# Refining a nanobody against a DUF2383 protein

The target is a DUF2383 domain-containing protein from Uliginosibacterium.

Target sequence: MSLRAEADLIKAVALTLQHAITTSEQFQGSNPALRKFADREIKKNRSRLLKLGKRVPENIPPVRQLAIAPDNEQSYVRAMLRNHARLLELIEHGSGLPLSADIKRTMEALSSNANAERTFLYTMEKS

Starting nanobody, numbered sequentially: QVQLQESGGGLVQAGGSLRLSCTVSGRPFKNAVMGWFRQAAGKGREFVAAMFGHFDLSYHTDSVKGRFTISKDSAKNTMYLQMNSLKPEDTAVYYCAHTRFHGNARQEGFWENWGQGTQVTVSS

All structures and outcomes here come from computation rather than measurement.

## 1. Positions 52 and 102

The first variant changes the nanobody's phenylalanine 52 to tyrosine and histidine 102 to tryptophan. Phe52 rests against target Thr119, Phe120 and Thr123, and His102 against target Asn115.

Predicted affinity sinks far below the starting design's, which remains the parent sequence. No reliable binding arrangement emerges, so contacts cannot explain the loss, though either larger side chain might crowd the interface.

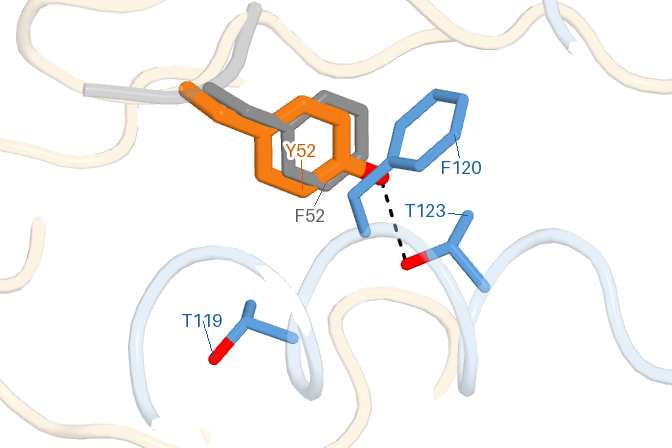
Phenylalanine 52 to tyrosine, with the old side chain gray, the new one orange, and target Thr119, Phe120 and Thr123 blue. Throughout, dashed lines are the polar contacts of just the one model drawn; the discussion ignores those that don't recur across predictions.

## 2. Positions 57 and 104

Next come leucine 57 to alanine and asparagine 104 to threonine. Leu57 touches target Lys36, Phe37 and Phe120, while Asn104 meets target Tyr122.

The change seems to hurt predicted binding badly, and the complex cannot be modelled with confidence. Alanine may be too short to cover the two target phenylalanines.

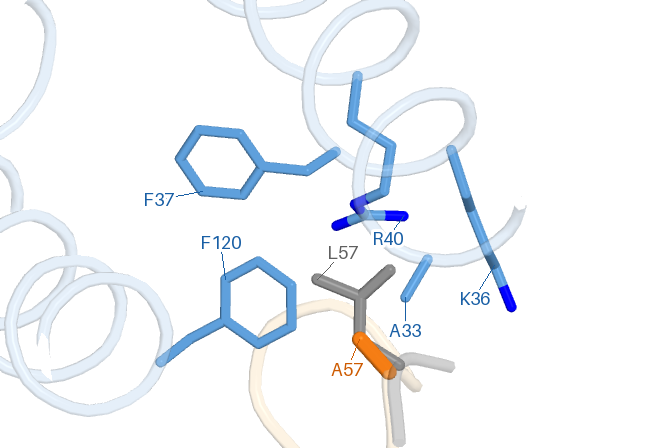
Leucine 57 to alanine, beside target Lys36, Phe37 and Phe120.

## 3. Positions 55, 101 and 102

This variant combines phenylalanine 55 to tyrosine, phenylalanine 101 to asparagine and histidine 102 to phenylalanine. On the target, Phe55 contacts Arg40, Ala116 and Glu117, Phe101 grazes Thr119, and His102 touches Asn115.

Here the prediction is that binding is up, and the variant becomes the parent sequence. Tyr55 lies against target Arg40 and Lys44, Asn101 makes a backbone hydrogen bond to target Thr119, and Phe102 spans target Arg118, Thr119 and Tyr122. Broader aromatic packing may help, though no substitution can be credited alone.

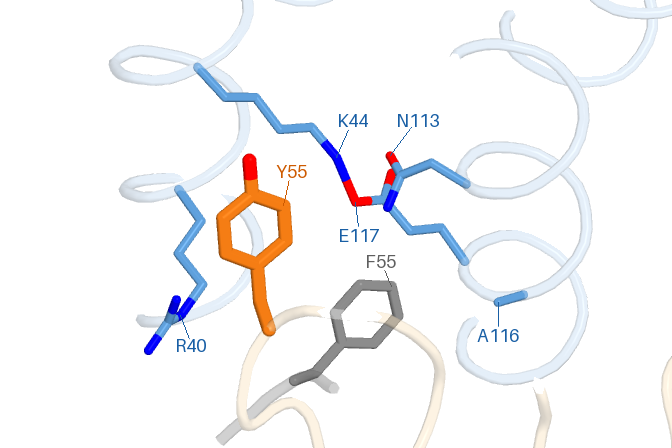
Phenylalanine 55 to tyrosine, beside target Arg40, Lys44, Ala116 and Glu117.

## 4. Positions 100 and 104

The substitutions are arginine 100 to histidine and asparagine 104 to aspartate. Arg100 makes a backbone hydrogen bond to target Asn115, and Asn104 touches target Tyr122 and Lys126.

Modelled affinity rises above the parent sequence's, so both are carried forward. Those contacts persist, although binder Asp56 loses a salt bridge to target Arg40. With no new contact to explain the gain, one possibility is that a less positive loop suits a helix bearing Arg118 and Lys126.

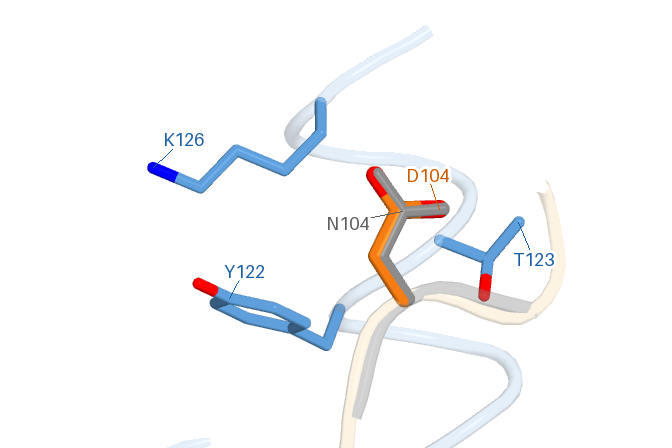
Asparagine 104 to aspartate, beside target Tyr122 and Lys126.

## 5. Positions 33, 55 and 103

Here valine 33 to leucine joins tyrosine 55 to valine and glycine 103 to alanine. On the target, Val33 contacts Ala116 and Thr119, Tyr55 meets Lys44, and Gly103 skims Thr119, Tyr122 and Thr123.

The change appears very costly to predicted binding. Leu33 keeps only Thr119, Val55 touches Ala116 instead of Lys44, and binder His100 loses its backbone hydrogen bond. Ala103 makes only faint contact, and its methyl may restrict the loop's shape.

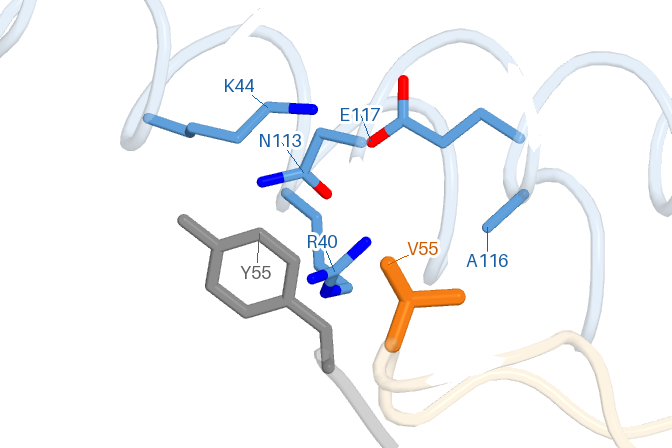
Tyrosine 55 to valine, beside target Lys44 and Ala116.

## 6. Positions 55, 59 and 103

Tyrosine 55 to valine now accompanies tyrosine 59 to asparagine and glycine 103 to phenylalanine. On the target, Tyr55 meets Lys44, Tyr59 covers Thr123, Met124 and Ser127, and Gly103 lies near Tyr122.

The computed call is that binding is sharply down. The nanobody shifts, and its Asn31 and Val33 lose contacts. Asn59 hydrogen-bonds to target Thr123, while the large Phe103 only brushes the surface. New hydrogen bonds apparently cannot offset the disturbed fit.

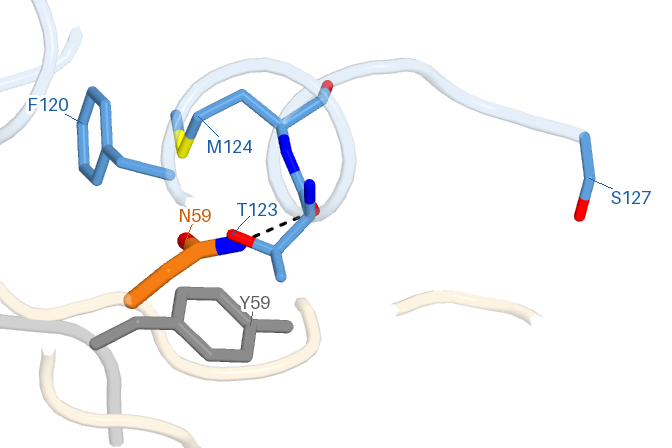
Tyrosine 59 to asparagine, beside target Thr123, Met124 and Ser127.

## 7. Positions 31, 103 and 110

This variant changes asparagine 31 to leucine, glycine 103 to leucine and phenylalanine 110 to asparagine. Asn31 touches target Ser112 and Asn113, and Phe110 rests on target Thr119, which Gly103 grazes.

Expected affinity falls far below the parent sequence's. Leu31 keeps only Ser112, Leu103 makes little contact, and Asn110 has no stable partner. Binder His100 and Asn101 both lose backbone hydrogen bonds, suggesting that their loop, CDR3, sits less well.

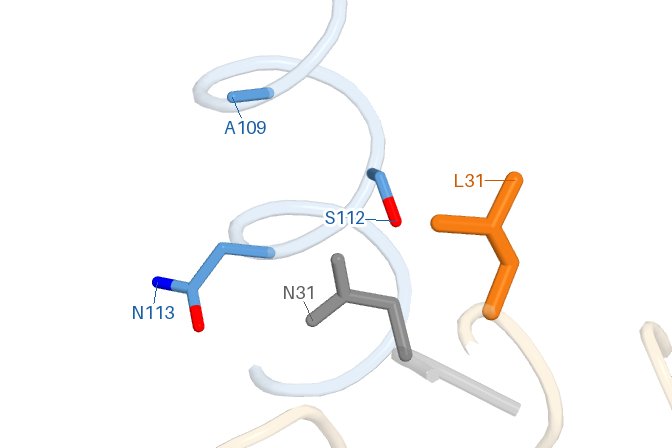
Asparagine 31 to leucine, beside target Ser112 and Asn113.

## 8. Positions 104, 105 and 110

Next are aspartate 104 to serine, alanine 105 to serine and phenylalanine 110 to asparagine. On the target, Asp104 touches Tyr122 and Lys126, Ala105 makes a backbone hydrogen bond to Thr123, and Phe110 meets Thr119.

The change seems to weaken modelled binding greatly. Ser105 adds a hydrogen bond to Thr123, but Ser104 loses Lys126 and Asn110 again lacks steady contact. Removing the ring at 110 is a plausible cause shared with the previous variant.

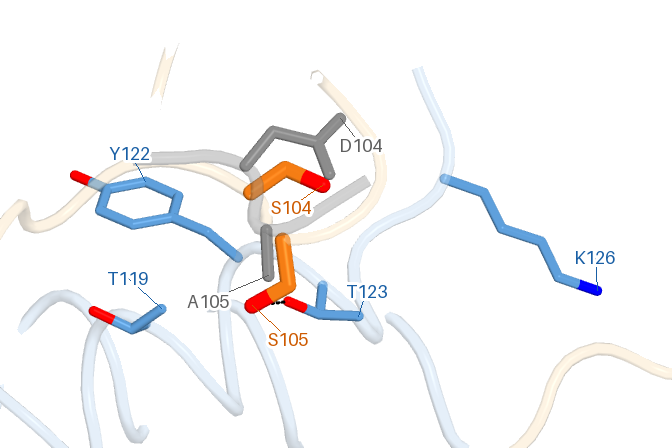
Aspartate 104 to serine and alanine 105 to serine, beside target Tyr122, Thr123 and Lys126.

## 9. Positions 33 and 100

Valine 33 to leucine is paired with histidine 100 to leucine. Val33 contacts target Ala116 and Thr119, and His100 has its backbone hydrogen bond to target Asn115.

The prediction for this pair is that binding is down. Both leucines preserve those contacts, but binder Asn101 loses its hydrogen bond to target Thr119. The new shapes may nudge the neighbouring backbone out of place.

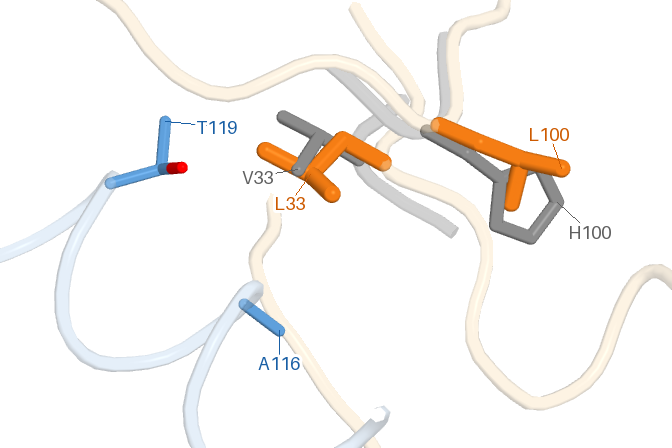
Valine 33 to leucine and histidine 100 to leucine, with target Ala116 and Thr119.

## 10. Positions 31 and 102

The substitutions are asparagine 31 to aspartate and phenylalanine 102 to isoleucine. Asn31 meets target Ser112 and Asn113, while Phe102 covers target Arg118, Thr119 and Tyr122.

Predicted affinity drops below the parent sequence's. Asp31 hydrogen-bonds to Ser112, Ile102 trades Thr119 for target Asn115, and binder His100 loses its backbone hydrogen bond as Gly103 gains one. A flat ring may fit this surface better than a branched chain.

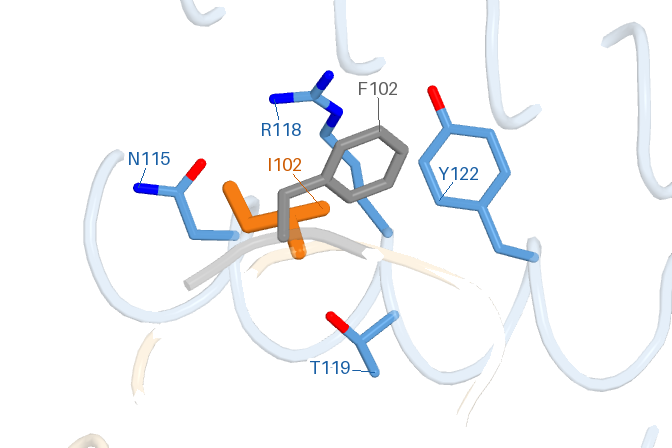
Phenylalanine 102 to isoleucine, beside target Asn115, Arg118, Thr119 and Tyr122.

## 11. Positions 55, 57 and 59

This variant alters CDR2 with tyrosine 55 to isoleucine, leucine 57 to tyrosine and tyrosine 59 to lysine. On the target, Tyr55 touches Lys44, Leu57 meets Phe37 and Phe120, and Tyr59 covers Thr123, Met124 and Ser127.

The change appears to harm computed binding. Ile55 and Tyr57 both reach target Phe120, but Lys59 hardly engages, and binder Asp56 loses its backbone hydrogen bond to target Lys36. The rearranged packing probably fails to repay those losses.

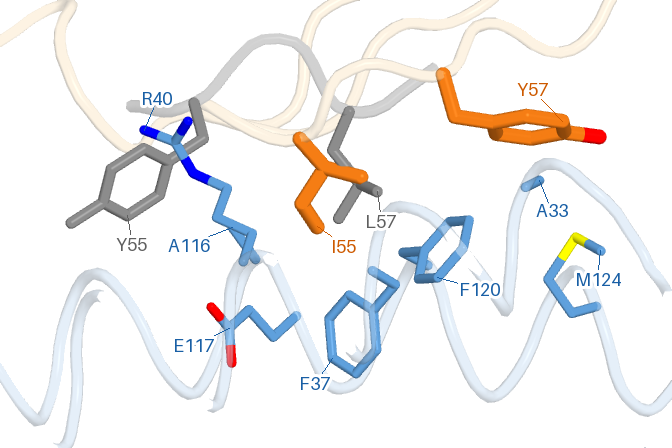
Tyrosine 55 to isoleucine and leucine 57 to tyrosine, beside target Phe37, Phe120 and Met124.

## 12. Positions 55 and 105

Here tyrosine 55 to aspartate joins alanine 105 to histidine. Tyr55 lies against target Lys44, and Ala105 against target Thr123.

The modelled verdict is that binding is far down, with no dependable structure to explain why. Aspartate might seem suited to a nearby lysine, but it gives up the ring's surface, and histidine may fit poorly at 105.

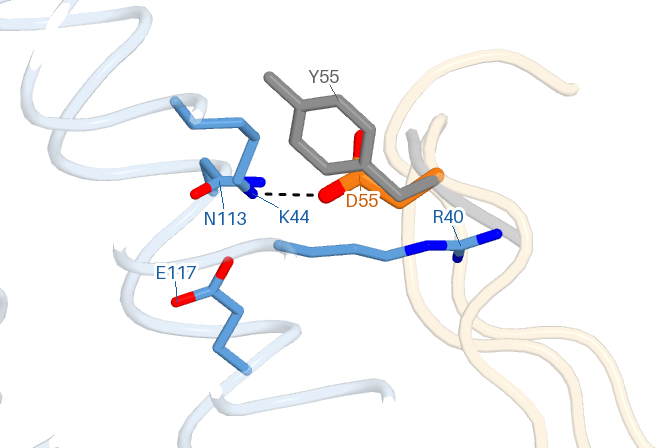
Tyrosine 55 to aspartate, beside target Arg40, Lys44 and Glu117.

## 13. Positions 58 and 103

Next come serine 58 to alanine and glycine 103 to threonine. Both original residues make light contact, Ser58 with target Phe120 and Gly103 with target Thr119, Tyr122 and Thr123.

Expected affinity sinks far below the parent sequence's, and the nanobody's placement is uncertain. Glycine allows backbone angles that other residues resist, which could explain why variants replacing it fare so poorly.

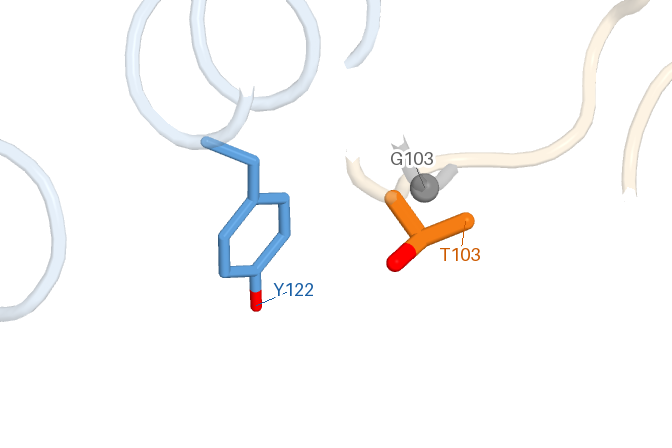
Glycine 103 to threonine, beside target Tyr122.

## 14. Positions 33, 102 and 105

This variant combines valine 33 to alanine, phenylalanine 102 to proline and alanine 105 to isoleucine. On the target, Val33 touches Ala116 and Thr119, Phe102 spans Arg118, Thr119 and Tyr122, and Ala105 meets Thr123.

The change seems to damage predicted binding severely, leaving no trustworthy complex to inspect. Proline is a reasonable suspect because it removes the aromatic ring and constrains the backbone, but its effect is not isolated.

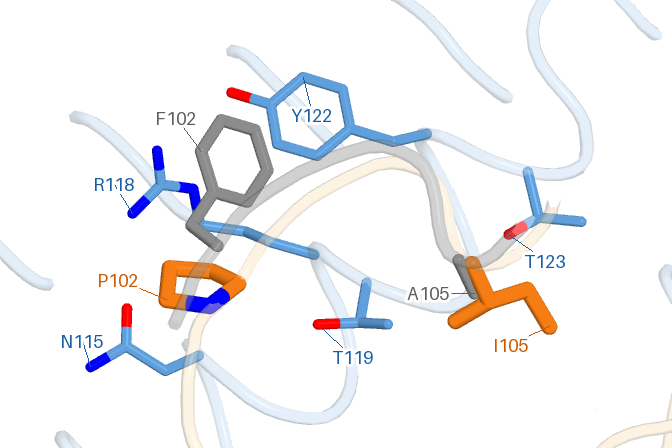
Phenylalanine 102 to proline and alanine 105 to isoleucine, beside target Arg118, Tyr122 and Thr123.

## 15. Positions 31, 34 and 105

The substitutions are asparagine 31 to glutamate, methionine 34 to leucine and alanine 105 to isoleucine. Asn31 touches target Ser112 and Asn113, Met34 has no lasting contact, and Ala105 meets target Thr123.

Here the computed call is that binding is up, making this the parent sequence. Glu31 additionally reaches target Ala109, while Ile105 stays against Thr123 without the backbone hydrogen bond. Binder His54 gains a backbone hydrogen bond to target Asn113, and Asp56 regains its salt bridge to target Arg40. Glutamate's reach and these indirect gains may both contribute. Isoleucine is evidently tolerated at 105, pointing to position 33 or 102 for the previous loss.

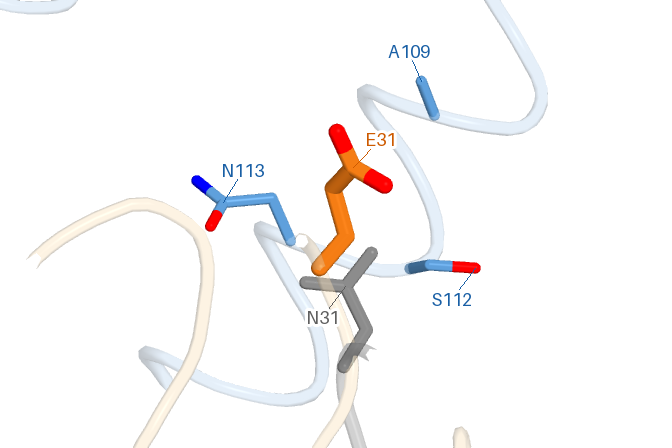
Asparagine 31 to glutamate, beside target Ala109, Ser112 and Asn113.

## 16. Positions 57 and 112

Leucine 57 to alanine is paired with glutamate 112 to aspartate. Leu57 contacts target Lys36, Phe37 and Phe120, whereas binder Glu112 has no regular target partner.

Modelled affinity falls below the parent sequence's. Ala57 retains only Phe120, and binder Asp56 loses its packing and backbone hydrogen bond with Lys36. Together with variant 2, this suggests that position 57 needs hydrophobic bulk.

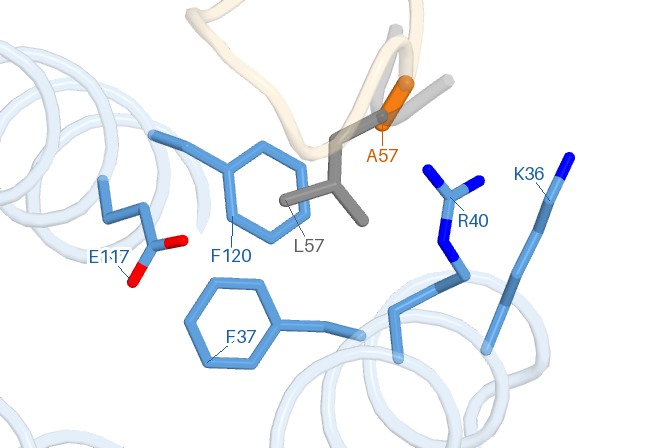
Leucine 57 to alanine, beside target Lys36, Phe37 and Phe120.

## 17. Positions 28, 53 and 54

This variant changes proline 28 to asparagine, glycine 53 to tryptophan and histidine 54 to leucine. Pro28 makes no consistent contact, Gly53 brushes target Asn113 and Ala116, and His54 has a backbone hydrogen bond to Asn113.

The change seems to hurt predicted binding. Neither Asn28 nor Trp53 engages steadily, and Leu54 meets target Arg40 instead. Binder Glu31 loses its packing, though it gains a hydrogen bond to Asn113. Tryptophan's bulk may displace the adjoining loops.

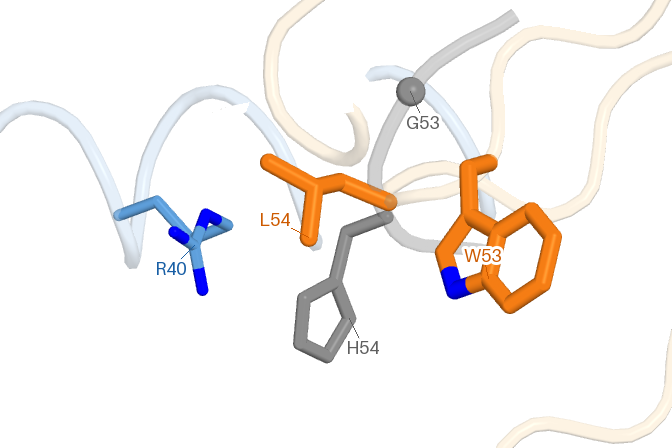
Histidine 54 to leucine and glycine 53 to tryptophan near target Arg40, with the old binder overlaid on the new pose.

## What the predictions favor

Variant 15 is the best design, with predicted binding far better than the start's. It carries Glu31, Leu34, Tyr55, His100, Asn101, Phe102, Asp104 and Ile105.

Final sequence: QVQLQESGGGLVQAGGSLRLSCTVSGRPFKEAVLGWFRQAAGKGREFVAAMFGHYDLSYHTDSVKGRFTISKDSAKNTMYLQMNSLKPEDTAVYYCAHTHNFGDIRQEGFWENWGQGTQVTVSS

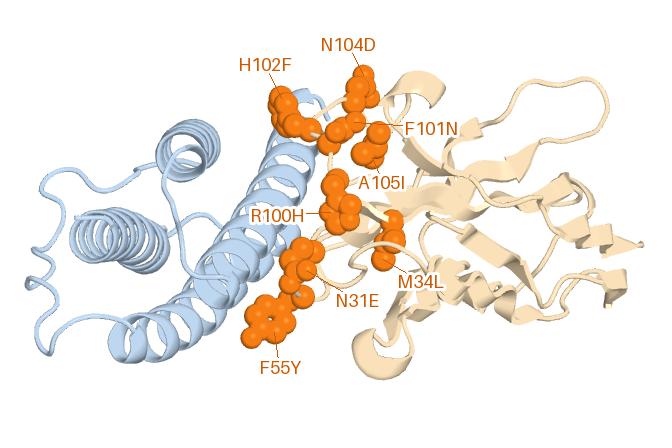
The final complex, with the target pale blue, the binder pale orange and side chains that differ from the start as orange spheres.

Because substitutions come in groups, preferences at single positions are inferences. In CDR2, the predictions favor Phe52, Leu57 and Tyr59 over the largely hydrophobic surface around target Phe37, Phe120 and Met124. Beside it, an aromatic residue at 55 and an acidic one at 56 suit target Lys36, Arg40 and Lys44.

Along the target helix from Ala109 to Lys126, they favor a long polar side chain at binder position 31, compact valine at 33, phenylalanines at 102 and 110, and flexible glycine at 103. In the final model, binder His100 hydrogen-bonds to target Ser112 and Asn115, and Asp104 forms a salt bridge with target Lys126.

The predictions argue against replacing the binder's Gly103, shortening Leu57, enlarging Val33, or removing the rings at 55, 59, 102 and 110, even when the variant gains a hydrogen bond in exchange.